The starting design was a 70-residue minibinder with four helices, set against an SseB protein N-terminal domain-containing protein from Microterricola.

Target sequence: MSAARPATALERAIARAQQGSISPVTLLWTLSASEIVLLGMEKPPAGALPSSPFLLEDGAKTLLALFTHEDRAQPFLEANPATAPVSGMTVLTRLPDGLGIIVNPGSRLGCEIPAASISEFVEELLSTVIEGSDHAARADAHAVGLRPRIASPCTAQLV

Starting binder: MSEKYNLKEILEEVSKILEEKGINPKEVSVEDILEIIFQLLGKEDAIEIILKADGLSKEDIEDILEIDKE

A model of the two together, with the target as the first chain:
Amino acid sequence: MSAARPATALERAIARAQQGSISPVTLLWTLSASEIVLLGMEKPPAGALPSSPFLLEDGAKTLLALFTHEDRAQPFLEANPATAPVSGMTVLTRLPDGLGIIVNPGSRLGCEIPAASISEFVEELLSTVIEGSDHAARADAHAVGLRPRIASPCTAQLV
Amino acid sequence: MSEKYNLKEILEEVSKILEEKGINPKEVSVEDILEIIFQLLGKEDAIEIILKADGLSKEDIEDILEIDKE
């Protein structure tokens, strides 16, 4: 048995997620902060997603292939010769509906992220910002007359 | 700076920054939100906060981020 040593923060997070030490939501946050590589048929403009990206079909689902760094993409370059360094944030925010992600396909340091999980991450982030704005306004109103109830935000947001 | 922030407080600060820029938070994109968070904290500090909230030890977080390898 030879295990490739994780080479990036995202790969180290994936290894911990495989062990159950990092939640899927936390992995998505880590991905959003990471620089990754996409493959395609044509080189896109700088920072943009490829127009013909490398996709993998697994039964009824289609997955965008992501790579944590260029070495992980090596086996696929002959069929998908254009590399595109992109931020994970750009991928997660611009991914077409219904598309999941497979990180480092064929690698032990890979994982699959279902389309529904990406949608839930995006929707939860938006709703939390909207609620945070509303809470700030309502907290000001409550400070006039009543103490607000205290909730711990860091333990509630595994979902 | 980053040791005083939790995720809820970060998102409240994002809402404040959007208001200061004249951006309606109900019309904001997730990309705008994430960009503000990463500008406010830096990517490593944001990840550290999230990993800590998920219950990882300081040693595990430093290993993931490779803090102290220099």

All structures and outcomes here were computed rather than measured, so treat them as plausible but untested predictions.

The binder's second and third helices covered a largely nonpolar surface, with binder Leu34, Ile37 and Ile50 gathered around target Trp29, joined by Leu7 from the first helix. Binder Leu11, Val30 and Ile33 lay along the target helix running from Val122 to Val129. Toward the other end, binder Asp54 hydrogen-bonded to target Ser23 and Thr26, while binder Asp60, Asp63 and Glu66 faced target Arg12 and Arg16. This design served as the first lead.

## Variant 1: Leu11 to Thr, Glu31 to Gln, Ile64 to Ala

Mutating Leu11 to Thr, Glu31 to Gln and Ile64 to Ala together ranked far worse than the start. Leu11 had rested on target Thr128, Glu31 had formed a salt bridge with target Arg94, and Ile64 had lain against target Ala9, Arg12 and Arg16. The variant could not be placed reliably on the target. Removing nonpolar bulk and a charge across such a wide area may have been too much, but no single mutation can be blamed.

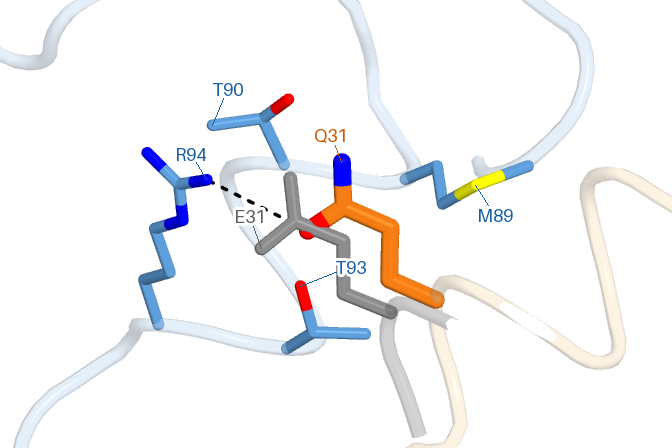
Binder Glu31 to Gln near target Met89, Thr93 and Arg94, with the old side chain in gray, the new one in orange and target residues in blue. Here and below, any dashes link polar atoms that lie close in one sampled model; the text goes by what most predictions agree on, which may be fewer bonds.

## Variant 2: Ile50 to Val

Predicted affinity rose when Ile50, in the third helix, was changed to Val. The shorter side chain still touched target Thr26 and Trp29, and its backbone gained a hydrogen bond to Thr26. Binder Leu51 also reached that threonine and binder Leu11 picked up target Leu125 and Val129, although binder Ile33 lost target Leu125. Removing a carbon may have let the helices settle more comfortably. This variant became the current lead.

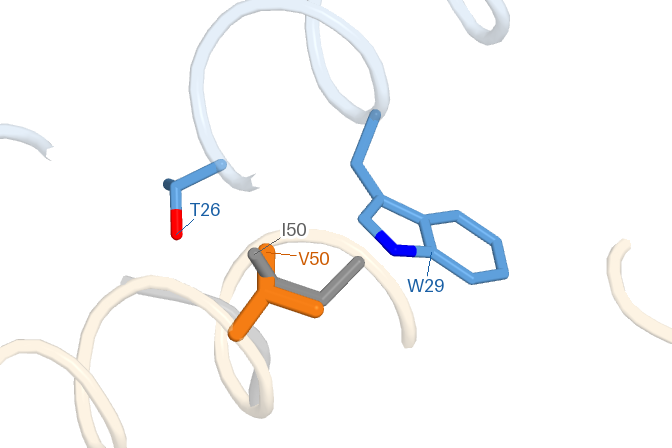
Binder Ile50 to Val beside target Thr26 and Trp29.

## Variant 3: Glu19 to Lys

Changing Glu19 to Lys left the ranking about where it was. Neither side chain made a lasting contact with the target from this spot in the first helix, which probably explains why even a charge reversal mattered so little. The lead kept Glu19.

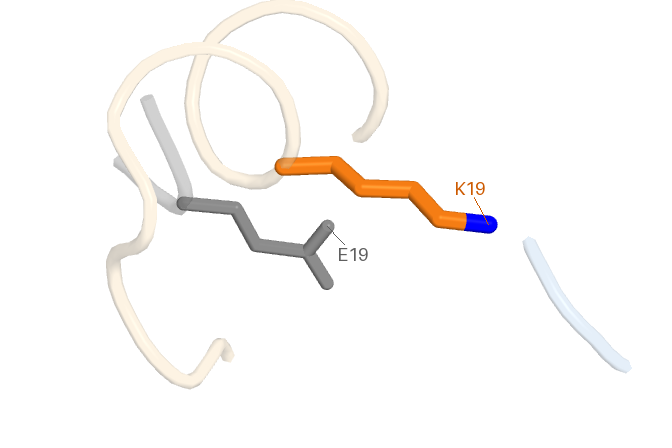
Binder Glu19 to Lys, with no target residue near enough to be drawn.

## Variant 4: Phe38 to Met

With Phe38 mutated to Met, the modelled interaction got weaker. From the second helix, the ring had covered target Ser32, Ala33 and Met89, whereas methionine reached only Ser32 and Ala33. Binder Val50 also lost its hydrogen bond to target Thr26, and binder Leu51 lost contact with the same residue. A broad, rigid ring seems to span this patch better than a flexible chain, and Phe38 stayed.

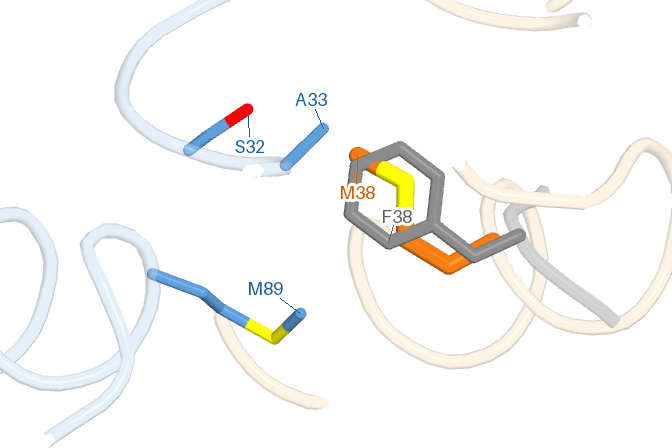
Binder Phe38 to Met near target Ser32, Ala33 and Met89, with the old binder overlaid on the new pose.

## Variant 5: Ile47 to His

The mutation of Ile47 to His made predicted affinity fall steeply. In the current lead, this third-helix isoleucine nestled against target Trp29, Thr30 and Ala33. No trustworthy pose emerged with histidine, so its contacts are unknown. A flat, polar ring likely fits poorly where a branched hydrocarbon had met the target's indole and methyl groups. Ile47 was retained.

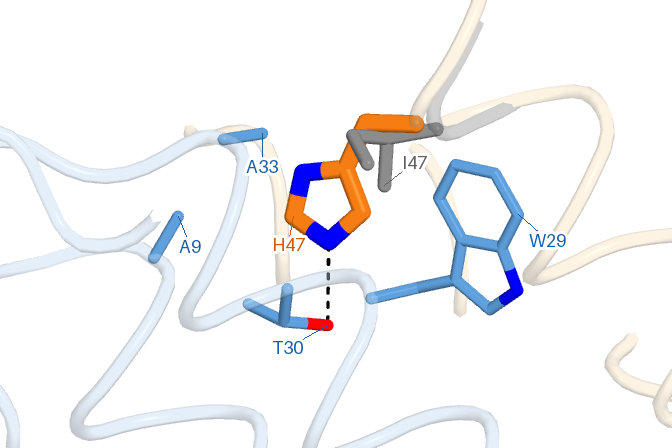
Binder Ile47 to His among target Ala9, Trp29, Thr30 and Ala33.

## Variant 6: Glu66 to Asp

Shortening Glu66 to Asp made no real difference to the ranking. This residue in the binder's tail still touched target Arg12 but no longer formed a salt bridge with it, and the hydrogen bond from binder Val50 to target Thr26 disappeared too. Neither bond appears essential, and salt bridges at an interface edge often contribute little because water competes for them. The lead was unchanged.

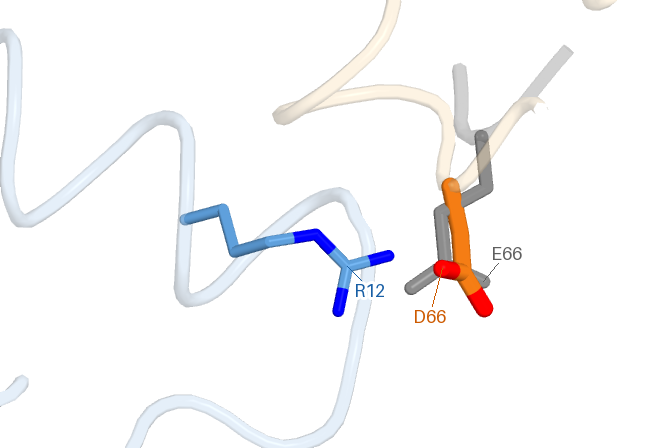
Binder Glu66 to Asp next to target Arg12.

## Variant 7: Pro25 to Leu

The Pro25 to Leu variant ranked about level with the current lead. Proline, in the loop between the first two helices, had only grazed target Ile130, while leucine leaned on target Ser133. A nonpolar chain touching a small polar residue probably buries too little to help, and the mutation was not kept.

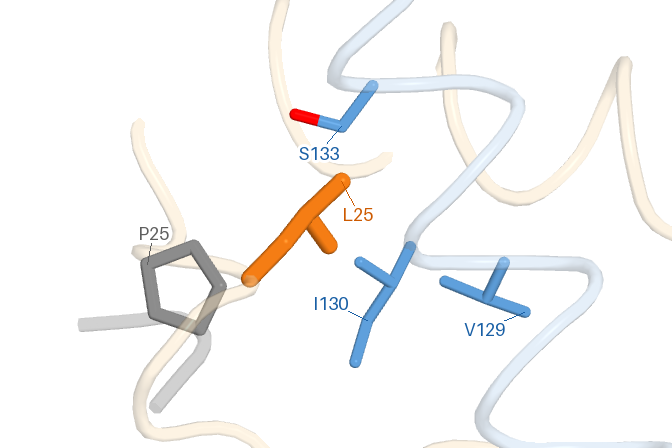
Binder Pro25 to Leu near target Val129, Ile130 and Ser133.

## Variant 8: Ser15 to Ala, Leu34 to Phe, Ala46 to Leu

Combining Ser15 to Ala, Leu34 to Phe and Ala46 to Leu strengthened the modelled interaction. In the second helix, Phe34 kept leucine's contacts with target Trp29, Met89 and Leu125 and extended to target Ser32, Thr93 and Phe121. In the third, Leu46 reached target Trp29, where alanine had made no consistent contact. Ala15, in the first helix, gave up serine's hydrogen bond to the backbone of target Val129 and merely brushed that residue and Gly132.

Nearby contacts shifted too: binder Ile33 regained target Leu125, binder Leu11 lost target Val129, and target Thr26 lost its hydrogen bond with binder Val50 and its contact with binder Leu51. Fuller packing around target Trp29 is a reasonable explanation for the gain, though none of the mutations was tried alone. All three were carried forward in the new lead.

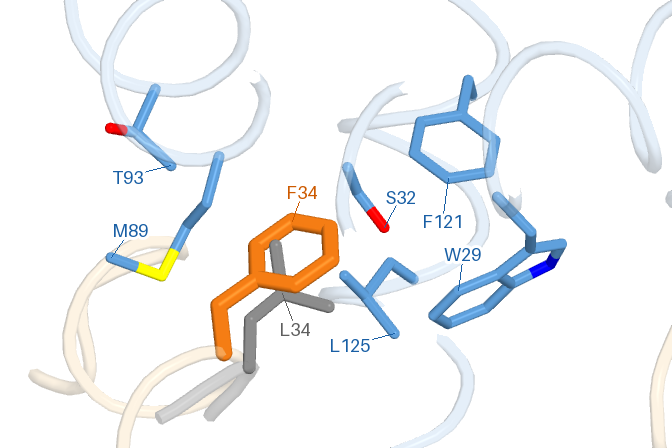
Binder Leu34 to Phe among target Trp29, Ser32, Met89, Thr93, Phe121 and Leu125.

## Variant 9: Leu11 to Met

Predicted affinity held steady on changing Leu11 to Met. Methionine lay against target Leu125 and Thr128 just as leucine had, and binder Ala15 gained a contact with target Gly132. Another nonpolar side chain of similar size could apparently do the same job in the first helix. The lead kept its leucine.

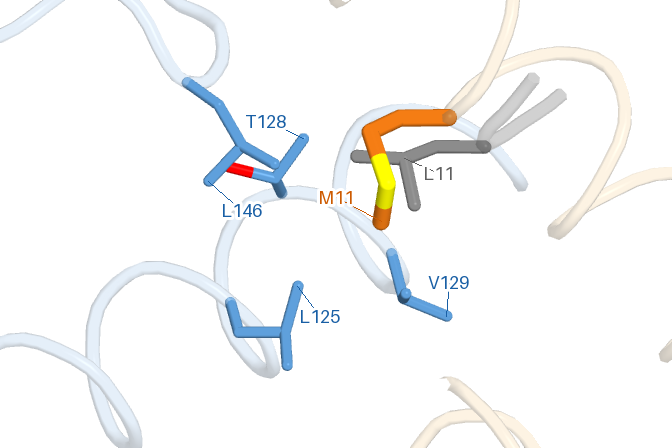
Binder Leu11 to Met beside target Leu125, Thr128 and Val129.

## Variant 10: Leu7 to Phe, Val30 to Thr, Ile37 to Glu

A variant carrying Leu7 to Phe, Val30 to Thr and Ile37 to Glu ranked far worse and was dropped. Binder Phe7 and Glu37 both still touched target Trp29, while the new threonine kept target Thr93 but lost Val122 and Leu126. One suspect is the carboxylate of Glu37, since burying a charge in the nonpolar cluster around the tryptophan would be costly even with contact preserved. The three effects cannot be separated here, however.

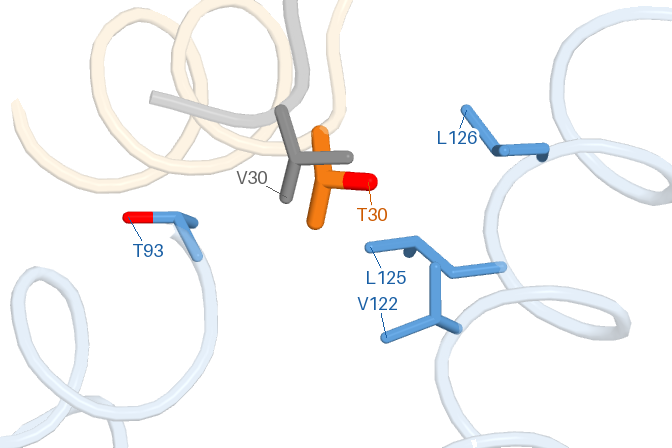
Binder Val30 to Thr near target Thr93, Val122, Leu125 and Leu126.

## Variant 11: Ile33 to Val

Trimming Ile33 to Val left the modelled interaction about as strong as before. This second-helix position stayed against target Leu125 and Val129 but no longer reached Leu126. Meanwhile, binder Ala15 met target Gly132 and binder Pro25 met target Ile130. The lost contact may have been minor, or offset by those gains. Ile33 remained in the lead.

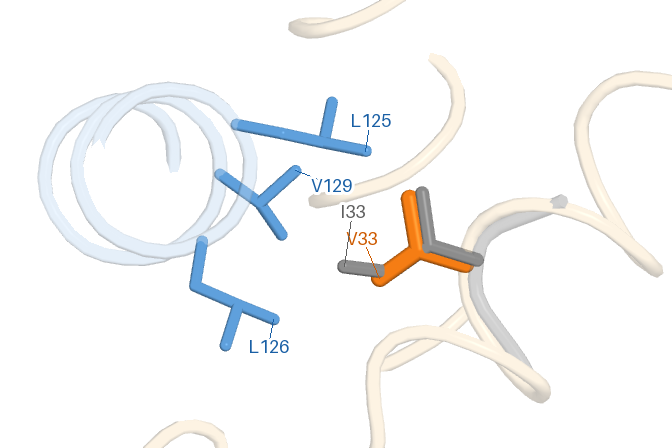
Binder Ile33 to Val against target Leu125, Leu126 and Val129.

## Variant 12: Phe34 to Gly, Asp54 to Asn, Leu65 to Gln

When Phe34 to Gly, Asp54 to Asn and Leu65 to Gln were introduced together, predicted affinity fell sharply. Phe34 had filled the space between target Trp29, Met89 and Leu125, Asp54 had hydrogen-bonded to target Ser23 and Thr26, and Leu65 had hardly touched the target. The variant had no dependable pose. Glycine removes the whole ring and tends to destabilize helices, making it a likely culprit, but losing the aspartate's charge could also have mattered. None of the mutations was kept.

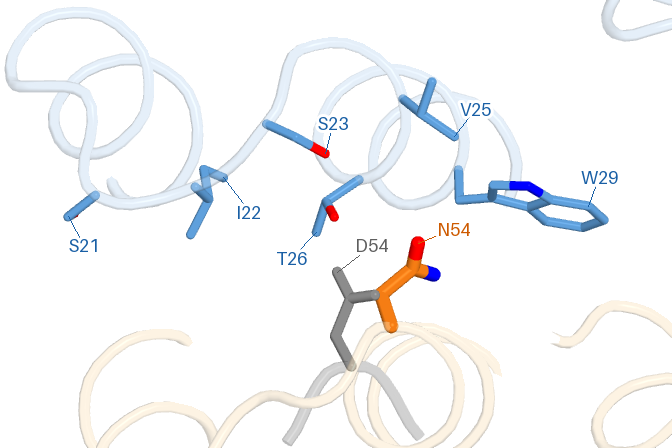
Binder Asp54 to Asn near target Ser21, Ile22, Ser23 and Thr26.

## Variant 13: Ile64 to Glu

Mutating Ile64 to Glu in the fourth helix gave a variant that ranked worse. Glutamate still touched target Ala9 and Arg12, and it added a salt bridge to target Arg16 and a hydrogen bond to the backbone of target Ala13. However, binder Asp63 lost its own salt bridge to Arg16, and both binder positions lost their backbone hydrogen bonds to Arg12. The new charge seems to have displaced an existing pairing while sacrificing nonpolar packing. The lead retained Ile64.

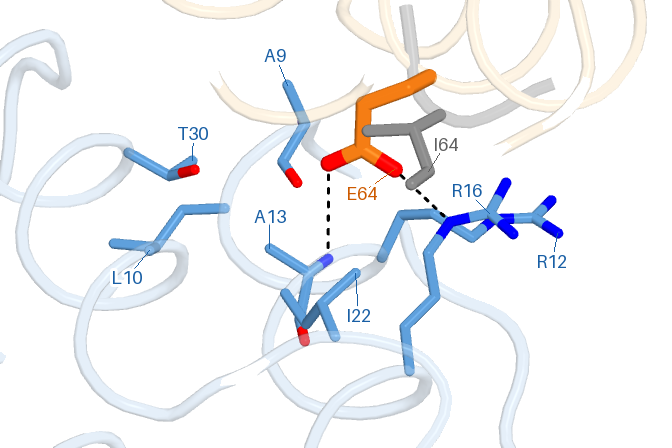
Binder Ile64 to Glu among target Ala9, Arg12, Ala13 and Arg16.

## Variant 14: Val30 to Ala

Changing Val30 to Ala raised predicted affinity. Near the start of the second helix, valine had touched target Thr93, Val122 and Leu126. Alanine kept only Thr93, while binder Ala15 gained target Gly132. These contacts do not readily explain the improvement, though alanine's greater preference for helices or some relief of crowding might. This variant took over as the current lead.

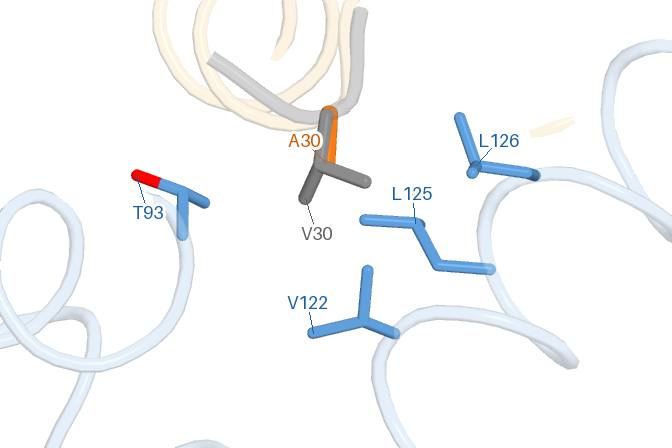
Binder Val30 to Ala beside target Thr93, Val122, Leu125 and Leu126.

## Variant 15: Asp63 to Glu

Lengthening Asp63 to Glu had no appreciable effect on the ranking. From the fourth helix, both acids formed a salt bridge with target Arg16 and used their backbone to hydrogen-bond to target Arg12. The flexible arginine could presumably accommodate either length, and Asp63 stayed.

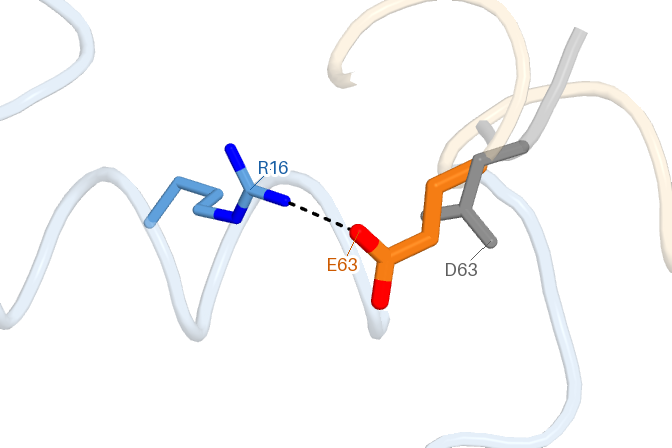
Binder Asp63 to Glu next to target Arg16.

## Variant 16: Leu11 to Arg

The Leu11 to Arg mutation made the modelled interaction much weaker. In the current lead, leucine sat against target Leu125, Thr128 and Val129. Arginine retained only Thr128, and binder Leu7 came away from target Trp29 as well. Since methionine had been tolerated here, the position seems to need a nonpolar side chain to seat the first helix. Leu11 was kept.

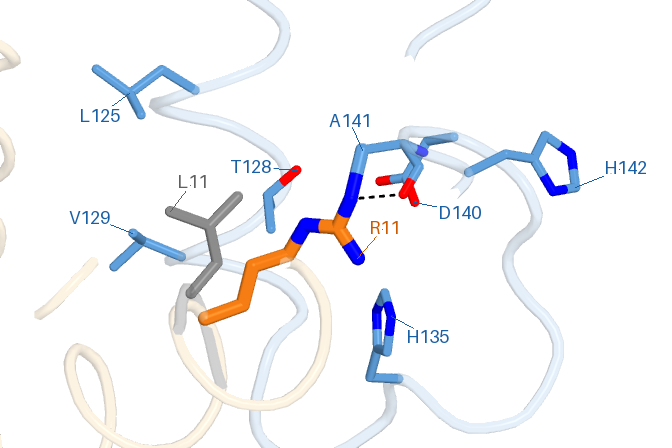
Binder Leu11 to Arg near target Leu125, Thr128 and Val129.

## Variant 17: Ala30 to Met, Glu35 to Met, Leu65 to Tyr

With binder Ala30 changed to Met, Glu35 to Met and Leu65 to Tyr, the design ranked far worse. Met30 reached beyond target Thr93 to Val122, Leu125 and Leu126, Met35 kept the contact with target Met89, and Tyr65 rested on target Ala9. The added contacts therefore give no clear reason for the drop. Crowding at binder position 30 would fit the earlier preference for alanine over valine, but either of the other mutations could be responsible. The lead stood.

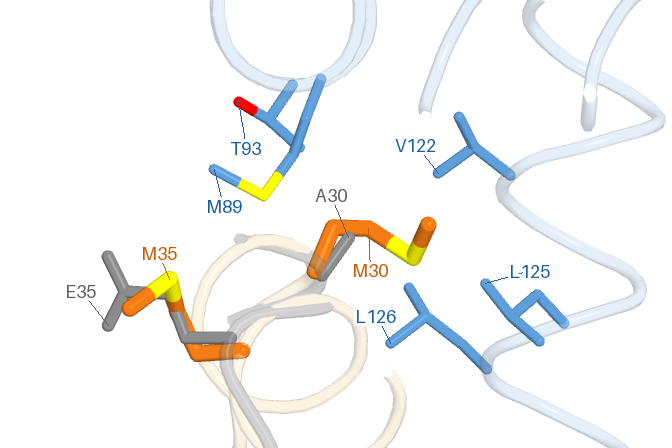
Binder Ala30 to Met and Glu35 to Met near target Met89, Thr93, Val122, Leu125 and Leu126.

## Variant 18: Ile33 to Val

Ile33 to Val was tried again, now alongside Ala30, and predicted affinity was essentially unchanged. As before, valine held on to target Leu125 and Val129 and lost Leu126. Nothing was gained elsewhere this time, which suggests that the Leu126 contact was dispensable. The lead again kept isoleucine.

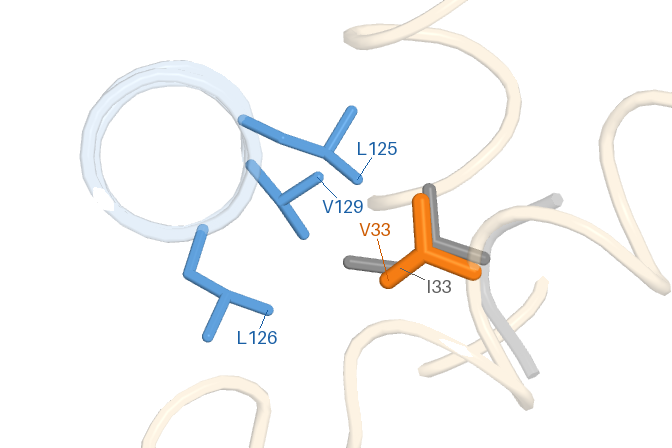
Binder Ile33 to Val beside target Leu125, Leu126 and Val129.

## Variant 19: Asp63 to Gln

The Asp63 to Gln variant ranked on a par with the current lead. Its backbone still hydrogen-bonded to target Arg12, and a neutral hydrogen bond replaced the salt bridge to target Arg16. A polar partner was apparently enough here, perhaps because binder Asp60 also paired with that arginine. The mutation was not adopted.

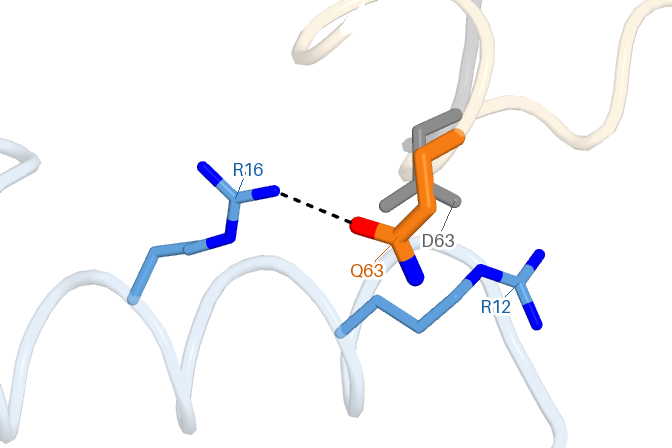
Binder Asp63 to Gln near target Arg12 and Arg16.

## The resulting design and what the target favors

The best design overall was variant 14, which ranked far better than the start. It carried Ser15 to Ala, Val30 to Ala, Leu34 to Phe, Ala46 to Leu and Ile50 to Val.

Final binder: MSEKYNLKEILEEVAKILEEKGINPKEVSAEDIFEIIFQLLGKEDLIEIVLKADGLSKEDIEDILEIDKE

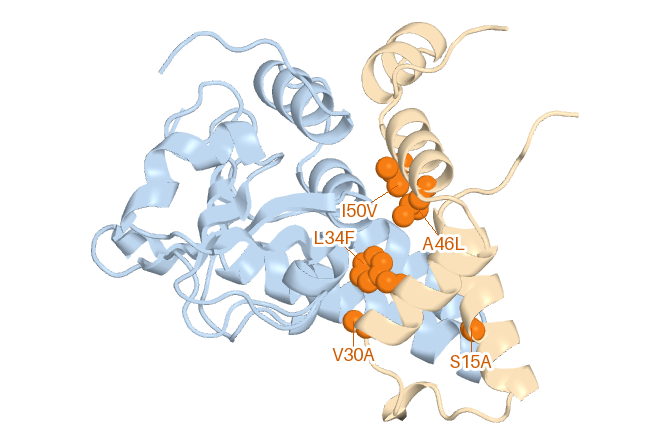
The whole final complex, with the target in pale blue, the binder in pale orange and side chains that differ from the start as orange spheres.

The predictions favor a binder that surrounds target Trp29 with nonpolar side chains, supplied here by Leu7, Phe34, Ile37, Leu46 and Val50, with Ile47 alongside on target Thr30 and Ala33. Aromatic rings at binder positions 34 and 38 appear to suit the surface around target Ser32 and Met89, although Phe34 and Leu46 arrived only as part of a group. Along target Leu125 to Val129, medium-sized nonpolar residues are favored: Leu or Met at binder position 11, and Ile or Val at 33. Smaller is preferred in places, with Ala over Val at binder position 30 and Val over Ile at 50.

At the polar end, the favored design keeps binder Asp54 against target Ser23 and Thr26, though that residue was never changed alone. Target Arg12 and Arg16 accept some variety in their polar partners at binder positions 63 and 66, but the predictions prefer nonpolar Ile to Glu at 64. They argue against charged or polar replacements at binder positions 11, 47 and 64, and more tentatively against a charge at 37, bulk at 30 or removal of the side chain at 34.